# Editing an antibody against an Sm domain-containing protein

The target is an Sm domain-containing protein from Candidatus Marsarchaeota: MKGEKAKVESPTKYIKNALNTQVLVRLKDGSQFVGKLINYDSVMNLILVESKEVDQNGNPQVNLGKVLIRGSNIIFVKVG

The starting binder is an antibody Fv: VH: QITLKESGPTLVKPTQTLTLTCTFSGFSLSTTPKHISWIRQPPGKALEWLASISWSGVKRYNPSLKSRLTVTKDTSKNQVVLTMTNMDPVDTATYYCARSEDGALAYWGQGTLVTVSS VL: DIQMTQSPSSLSTSVGDRVTITCRASQDVINLLAWYQQKPGKAPKLLIYDATSLQSGVASRFSGSGSGTDFTFTISSLQPEDVATYFCQQHYSSLWTFGQGTKLEIK

Predicted structure:
């Protein structure tokens, strides 16, 4: 039975499975980024490459390249 | 000291375009990754978020008002400008600019009351 | 759209009393909720961010609690200068929305 305990650990498995894929990240300030996830750590700091800042509809606005996103600023990461 | 101040007309006729300027000091959007937001408050009513513009120039708009709103920045002047077309008496409100800190609105201008009347 | 509903709409109480105001979000906003104080003719002032964190320079009698959809703002011992309207704000969604406000008065 993994329900209660596994849900606490599920975010780490979600992010691990997203390595080398494109993700969308929304920050607490309302900004959004799309990029390929190449690394993360236990506090959800993320490194994205080929990243772009996107508008509220997901349309690219600014090319950023390689970025570090601090986990404390993240609302969510959309995989897939 | 971080300050923001709204300027522009206080009386606008129906159908006219409102242009408001937020002038800020104590930081620069060219080097500070912050957002400037516009919020309005009709007399005695709730606050309504209108638009935001990021330090990088990405704009966000309230979907119900998007067709009427434009937000721009002039980083060299420390200014953000809101334009709202086709003003109507229901748009009478105090208009604020504010700087958000991770989505919370930590610094506010004093606000400017805009009355839309014939 | 995420609606923010505050309760009560107004409140009249005595200096020294504990004040409790609630805010309910129509959808889960995690902890991305702020509380503001607004005095007549003035801009709002941020008091609480991230649902529970006290903004710098704000008196410790103010506090916030809750997560998800149900949030509470508390003044532990009401002071005369706390007469104001208080409202919550969520910034989880791309459309930031505010509660309608709770007007606080002293008897």
């Amino acid at each position: 039975m993994k329900g209660e305990k596994a849900k606490v650990e599920s975010p780490t498995k979600y992010i691990k499975n997203a390595l080398n894929t494109q993700v969308l990240v929304r920050l607490k300030d309302g900004s959004q980024f799309v990029g390929k996830l190449i690394n993360y750590d236990s506090v959800m700091n993320l490194i994205l490459v080929e990243s772009k800042e996107v508008d509220q509809n997901g349309n690219p606005q600014v090319n950023l390249g390689k970025v570090l996103i601090r986990g404390s600023n993240i609302i969510f990461v959309k995989v897939g | 000291q971080i300050t923001l101040k709204e300027s522009g007309p206080t009386l606008v006729k129906p159908t006219q375009t409102l242009t408001l300027t937020c002038t800020f000091s104590g930081f620069s959007l060219s080097t500070t990754p912050k957002h400037i937001s516009w919020i309005r408050q009709p007399p005695g009513k709730a606050l309504e978020w209108l638009a935001s513009i990021s330090w990088s120039g990405v704009k966000r708009y309230n979907p119900s008002l998007k067709s009427r709103l434009t937000v721009t920045k002039d980083t060299s002047k420390n200014q953000v400008v809101l334009t709202m077309t086709n003003m109507d008496p229901v748009d009478t409100a105090t208009y604020y600019c504010a700087r958000s800190e991770d989505g919370a609105l930590a610094y506010w201008g004093q606000g400017t009351l805009v009355t839309v009347s014939s | 759209d995420i609606q923010m509903t505050q309760s009560p709409s107004s409140l009249s109480t005595s200096v020294g009393d504990r004040v409790t105001i609630t805010c309910r979000a129509s959808q889960d906003v995690i902890n991305l909720l702020a509380w503001y104080q607004q005095k007549p003719g003035k801009a709002p002032k941020l008091l609480i961010y991230d649902a529970t964190s006290l903004q710098s320079g704000v008196a410790s009698r103010f506090s916030g609690s809750g997560s998800g959809t149900d949030f509470t703002f508390t003044i532990s011992s009401l002071q005369p200068e706390d007469v104001a309207t208080y409202f919550c704000q969520q910034h989880y969604s791309s459309l930031w929305t505010f509660g309608q406000g709770t007007k606080l008065e002293i008897k």

The site spans strands and loops, with basic R26 and K28, acidic D29 and E53, polar Q56, and hydrophobic V62 and I75. Target residues have no prefix, while H: and L: mark the binder's heavy and light chains, each numbered sequentially. All structures and binding effects here are computed, not measured. Each mutant is compared with the parent, the best design so far.

## H:S54F, H:S56N and H:D102P

What happens when three heavy-chain loop residues change together?

Predicted affinity is lower, and the mutant cannot be placed reliably on the target. In the parent, H:S54 grazes E53, H:S56 hydrogen-bonds to it, and H:D102 rests against K28. No single edit can be blamed, and none is kept.

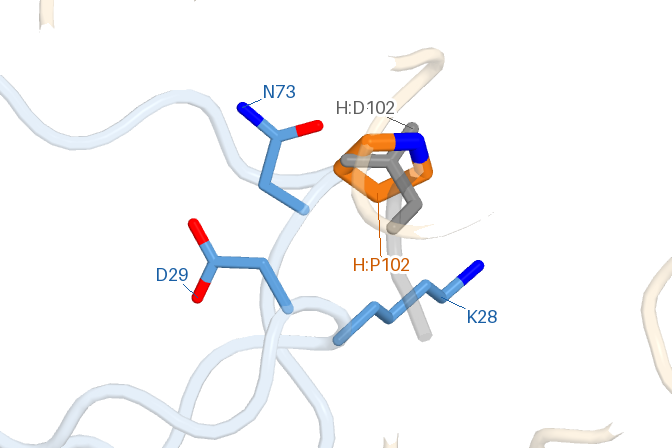
H:D102P near K28, D29 and N73, with the old side chain gray, the new one orange and target residues blue. These views use one predicted model apiece and draw its polar contacts as dashes; the description keeps to bonds found in a majority of the models.

## H:R60T and L:S94Q

Do threonine and glutamine near Q56 make a difference?

The pair is predicted to be neutral, so the parent stays. H:T60 touches Q56 as the arginine does, and L:Q94 meets R26 and Q56 more fully than serine. Perhaps offsetting this, H:G103 loses its backbone hydrogen bond with K28, and H:D102 approaches the similarly charged D29.

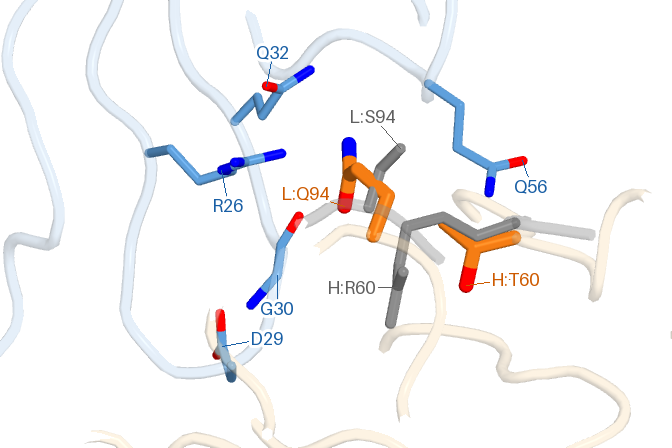
L:S94Q and H:R60T with R26, D29, G30, Q32 and Q56.

## H:H35N, L:I30R and L:S94D

What comes of an asparagine beside D29 and two new light-chain charges?

Predicted affinity is higher, and this mutant becomes the parent. H:N35 preserves histidine's hydrogen bond to D29. L:R30 hydrogen-bonds to the I75 backbone and L:D94 to Q56, both from previously little-used positions.

Elsewhere, H:S54 gains a hydrogen bond to E53 and L:W96 meets D29, while H:D102 and H:G103 loosen their hold on K28. The added polar contacts plausibly help, but the credit belongs to the set.

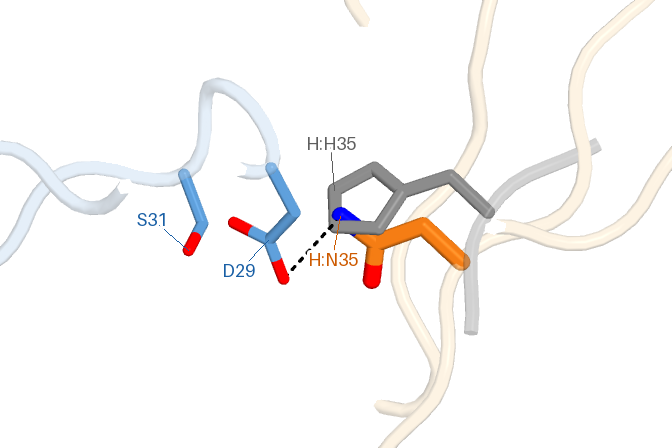
H:H35N beside D29 and S31.

## H:S56D

Can aspartate stand in for this serine?

The edit is predicted to be strongly deleterious and is dropped. H:S56 hydrogen-bonds to E53 and touches V62, whereas the mutant has no dependable binding geometry. Aspartate removes a hydroxyl donor and probably repels E53.

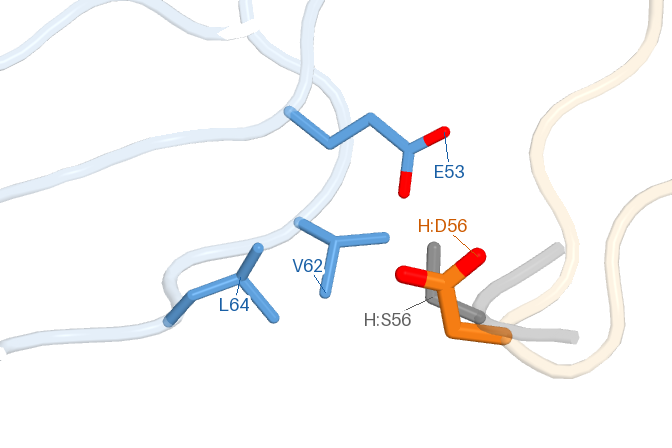
H:S56D with E53, V62 and L64.

## H:G103A and L:D50R

What if a glycine gains a methyl group while an aspartate becomes arginine?

Predicted affinity is far lower, and the parent stands. L:D50 forms a salt bridge with K28, and H:G103 brushes K28 and D29. The mutant's contacts are uncertain. Arginine facing lysine is a likely problem, though alanine could also strain the loop.

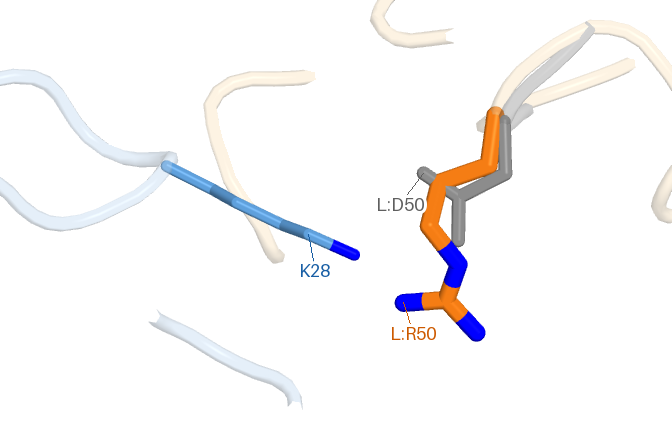
L:D50R near K28, with the mutant overlaid on the parent's pose.

## H:P33V and L:W96L

How do branched side chains fare in place of proline and tryptophan?

Together they are predicted to be highly deleterious, and neither is retained. H:P33 has no stable target contact, while L:W96 lies against D29. No convincing complex emerges, so altered loop shape and lost packing both remain possible causes.

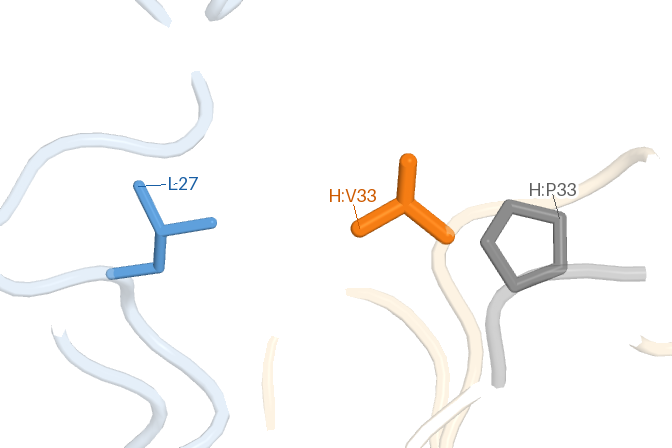
H:P33V with target residue L27.

## L:W96N

What about changing only the tryptophan, to asparagine?

Predicted affinity is lower, so tryptophan stays. Its contact with D29 disappears, and H:R60 comes close to the likewise positive R26. New K28 contacts from H:D102 and L:H91 apparently fail to compensate, suggesting that the large ring is useful here.

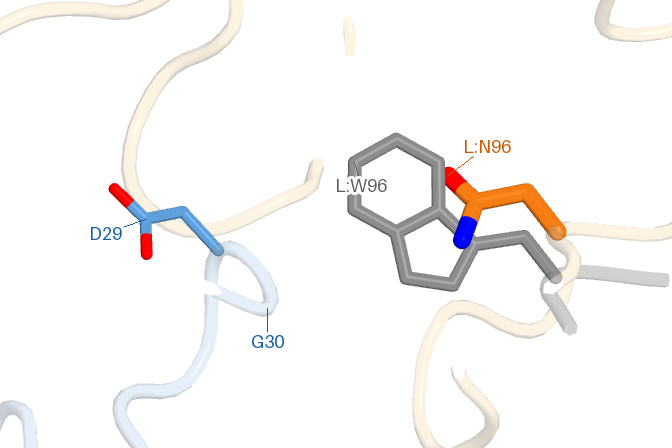
L:W96N with D29 and G30.

## L:H91Y

How does tyrosine compare with histidine here?

It is predicted to be beneficial and joins the parent. Histidine's hydrogen bond to the K28 backbone gives way to tyrosine packing against that residue. An aromatic face may suit lysine's long hydrocarbon stem well enough to outweigh the lost bond.

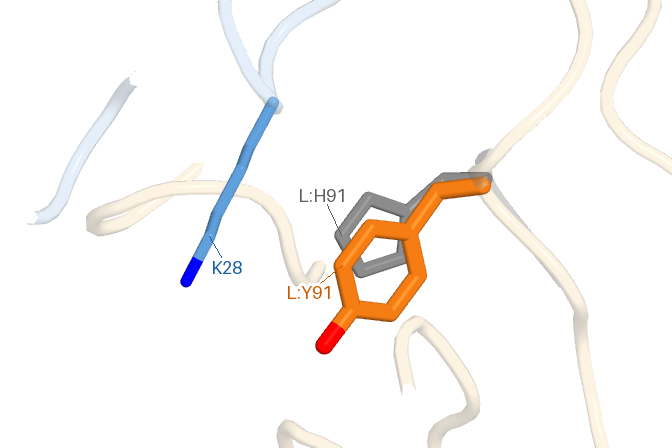
L:H91Y beside K28.

## H:V58K

What does lysine do in place of this valine?

Predicted affinity is much lower, and valine remains. H:V58 nestles among E53, D55, Q61 and V62, while the mutant finds no well-defined fit. Nearby acids might attract lysine, but the spot seems to need compact packing more than charge.

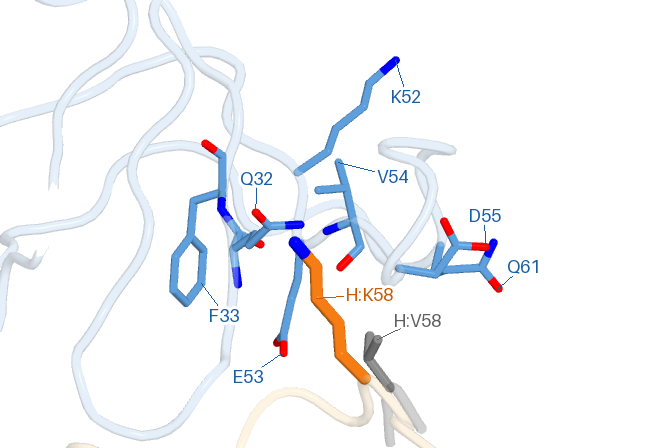
H:V58K overlaid on the parent's pose, with neighbors including E53, D55 and Q61.

## H:N35K

How does lysine fare near D29?

This edit is predicted to be severely deleterious and is discarded. In the current parent, H:N35 only skims D29 and S31, yet replacing it leaves no trustworthy bound arrangement. There may be too little room for lysine.

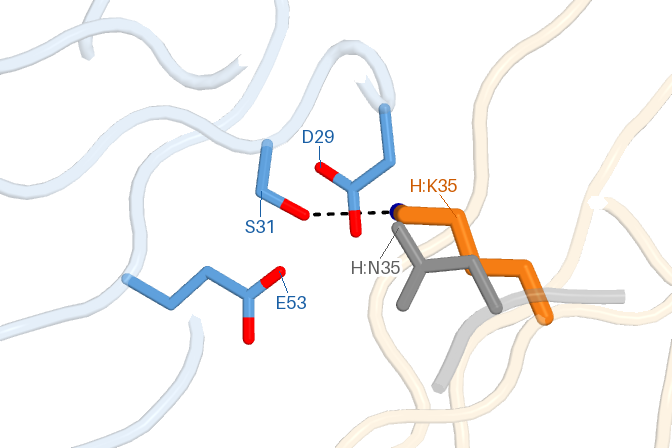
H:N35K with D29, S31 and E53.

## H:V58R

Does arginine behave differently from lysine at H:V58?

No, predicted affinity is again far below the parent's, and valine is kept. No reliable arrangement replaces its contacts with E53, D55, Q61 and V62. Both mutants suggest that long, positive side chains fit poorly here.

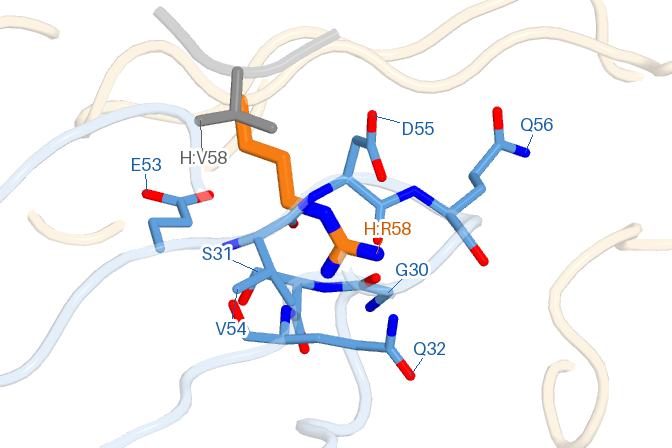
H:V58R superimposed on the parent's pose, with neighbors including E53, D55 and Q56.

## L:Y92Q

What follows from trading this aromatic ring for an amide?

The trade is predicted to be deleterious and is not adopted. Tyrosine leans on I75, whereas glutamine makes only glancing contact with I75 and R26. Losing hydrophobic contact with nothing to replace it may be the cost.

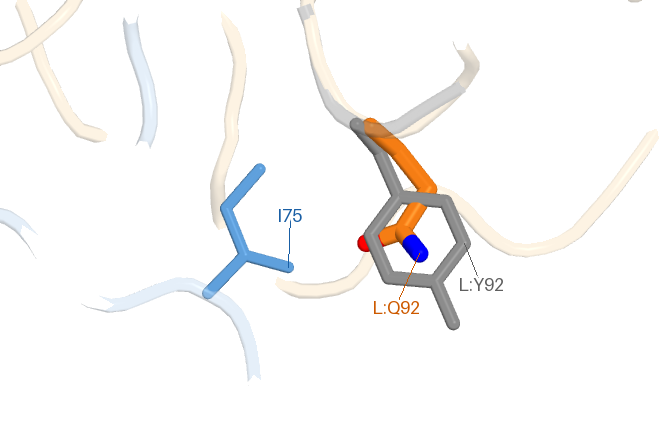
L:Y92Q beside I75.

## L:L95P

Does proline in the third light-chain loop matter?

Yes, predicted affinity is higher, and the edit carries forward. Neither leucine nor proline touches the target steadily, so direct contacts do not explain this. Proline may stiffen the loop between L:D94 and L:W96. Elsewhere, H:N35 gains a hydrogen bond to the D29 backbone.

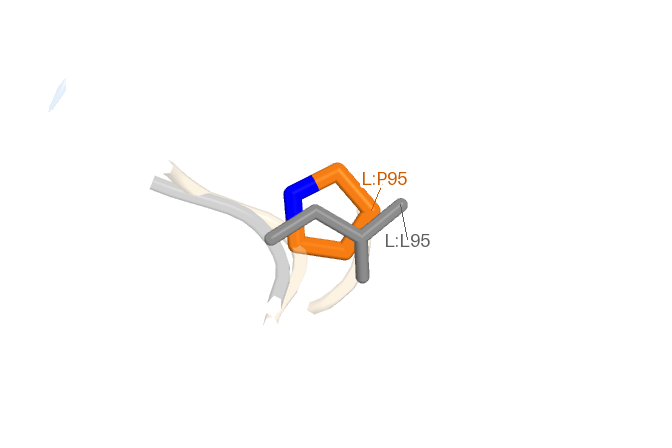
L:L95P, with no target residue near enough to draw.

## H:S54K, L:Y91D and L:D94Y

What happens when three contact positions change charge at once?

The combination is predicted to be strongly deleterious, leaving the parent unchanged. H:S54 hydrogen-bonds to E53, L:Y91 lies along K28, and L:D94 now pairs with R26 while hydrogen-bonding to Q56. The mutant replaces all three and cannot be positioned with confidence, so their contributions remain unresolved.

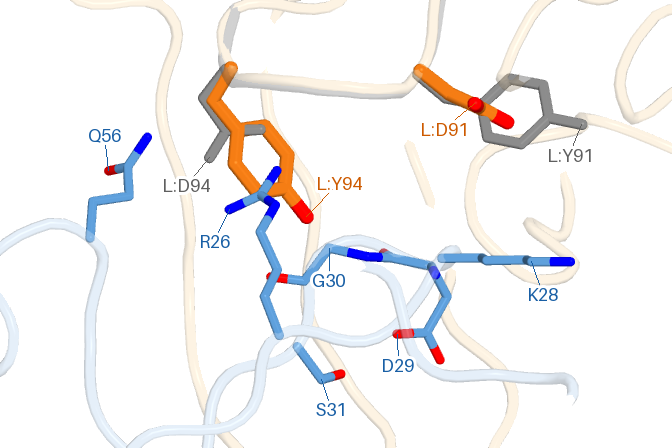
L:D94Y and L:Y91D laid onto the parent's pose, with neighbors including R26, K28 and Q56.

## H:P33R and L:Y92D

What results from pairing a heavy-chain arginine with a light-chain aspartate?

The pair is predicted to be beneficial, and both edits are kept. H:R33, like proline, has no steady target contact. L:D92 retains the hydrogen bond from its backbone to R26 but gives up tyrosine's contact with I75.

Meanwhile, L:R30 and H:N35 exchange their hydrogen bonds to the backbones of I75 and D29, respectively, for packing against those residues. L:R30 may thus supply cover for I75 that the L:Y92Q mutant lacks, although neither edit is tested alone.

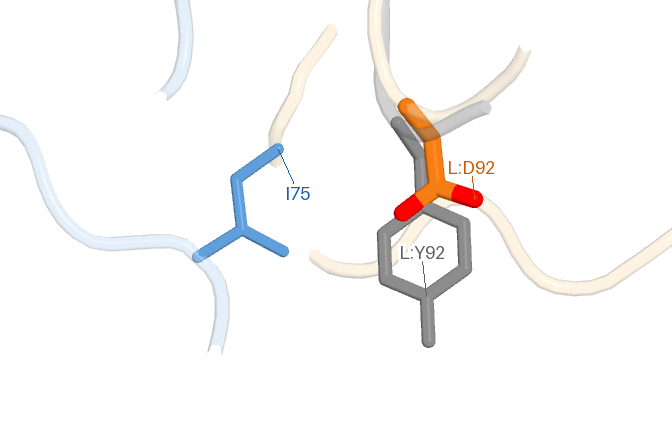
L:Y92D with I75.

## The resulting design

This last mutant is the best overall, with predicted affinity far higher than at the start. It carries H:P33R, H:H35N, L:I30R, L:H91Y, L:Y92D, L:S94D and L:L95P.

Its sequence is: VH: QITLKESGPTLVKPTQTLTLTCTFSGFSLSTTRKNISWIRQPPGKALEWLASISWSGVKRYNPSLKSRLTVTKDTSKNQVVLTMTNMDPVDTATYYCARSEDGALAYWGQGTLVTVSS VL: DIQMTQSPSSLSTSVGDRVTITCRASQDVRNLLAWYQQKPGKAPKLLIYDATSLQSGVASRFSGSGSGTDFTFTISSLQPEDVATYFCQQYDSDPWTFGQGTKLEIK

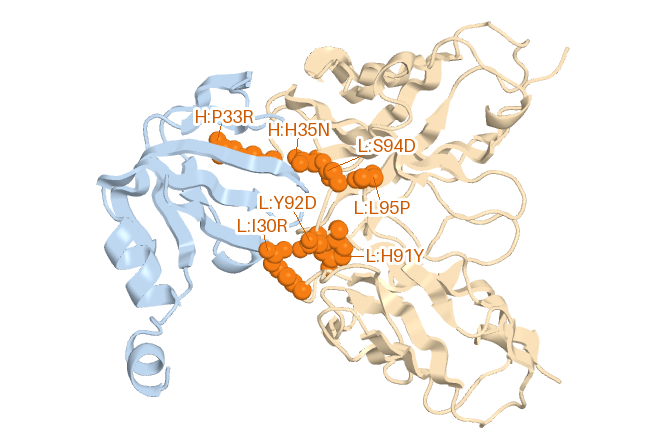
The final complex, with the target pale blue, the binder pale orange and side chains changed from the start as orange spheres.

## What does this target want from a binder?

The predictions favor acids opposite the target's bases: L:D50 at K28, and L:D94 at R26, where it also hydrogen-bonds to Q56. Opposite the target's acids they favor small, neutral hydrogen-bond donors: H:S54 and H:S56 at E53, and H:N35 at D29.

Modelled packing comes from compact H:V58 beside V62, aromatic H:W55 on L64 and L:W96 on D29, and L:L32 and L:R30 around I75. L:Y91 and L:P95 are each favored as single edits, though neither is a main contact in the final complex.

The predictions argue against an acid at H:S56, shrinking L:W96, and giving up I75 contact without replacement. They also disfavor lysine at H:N35 and lysine or arginine at H:V58, where fit appears to matter more than matching a nearby charge.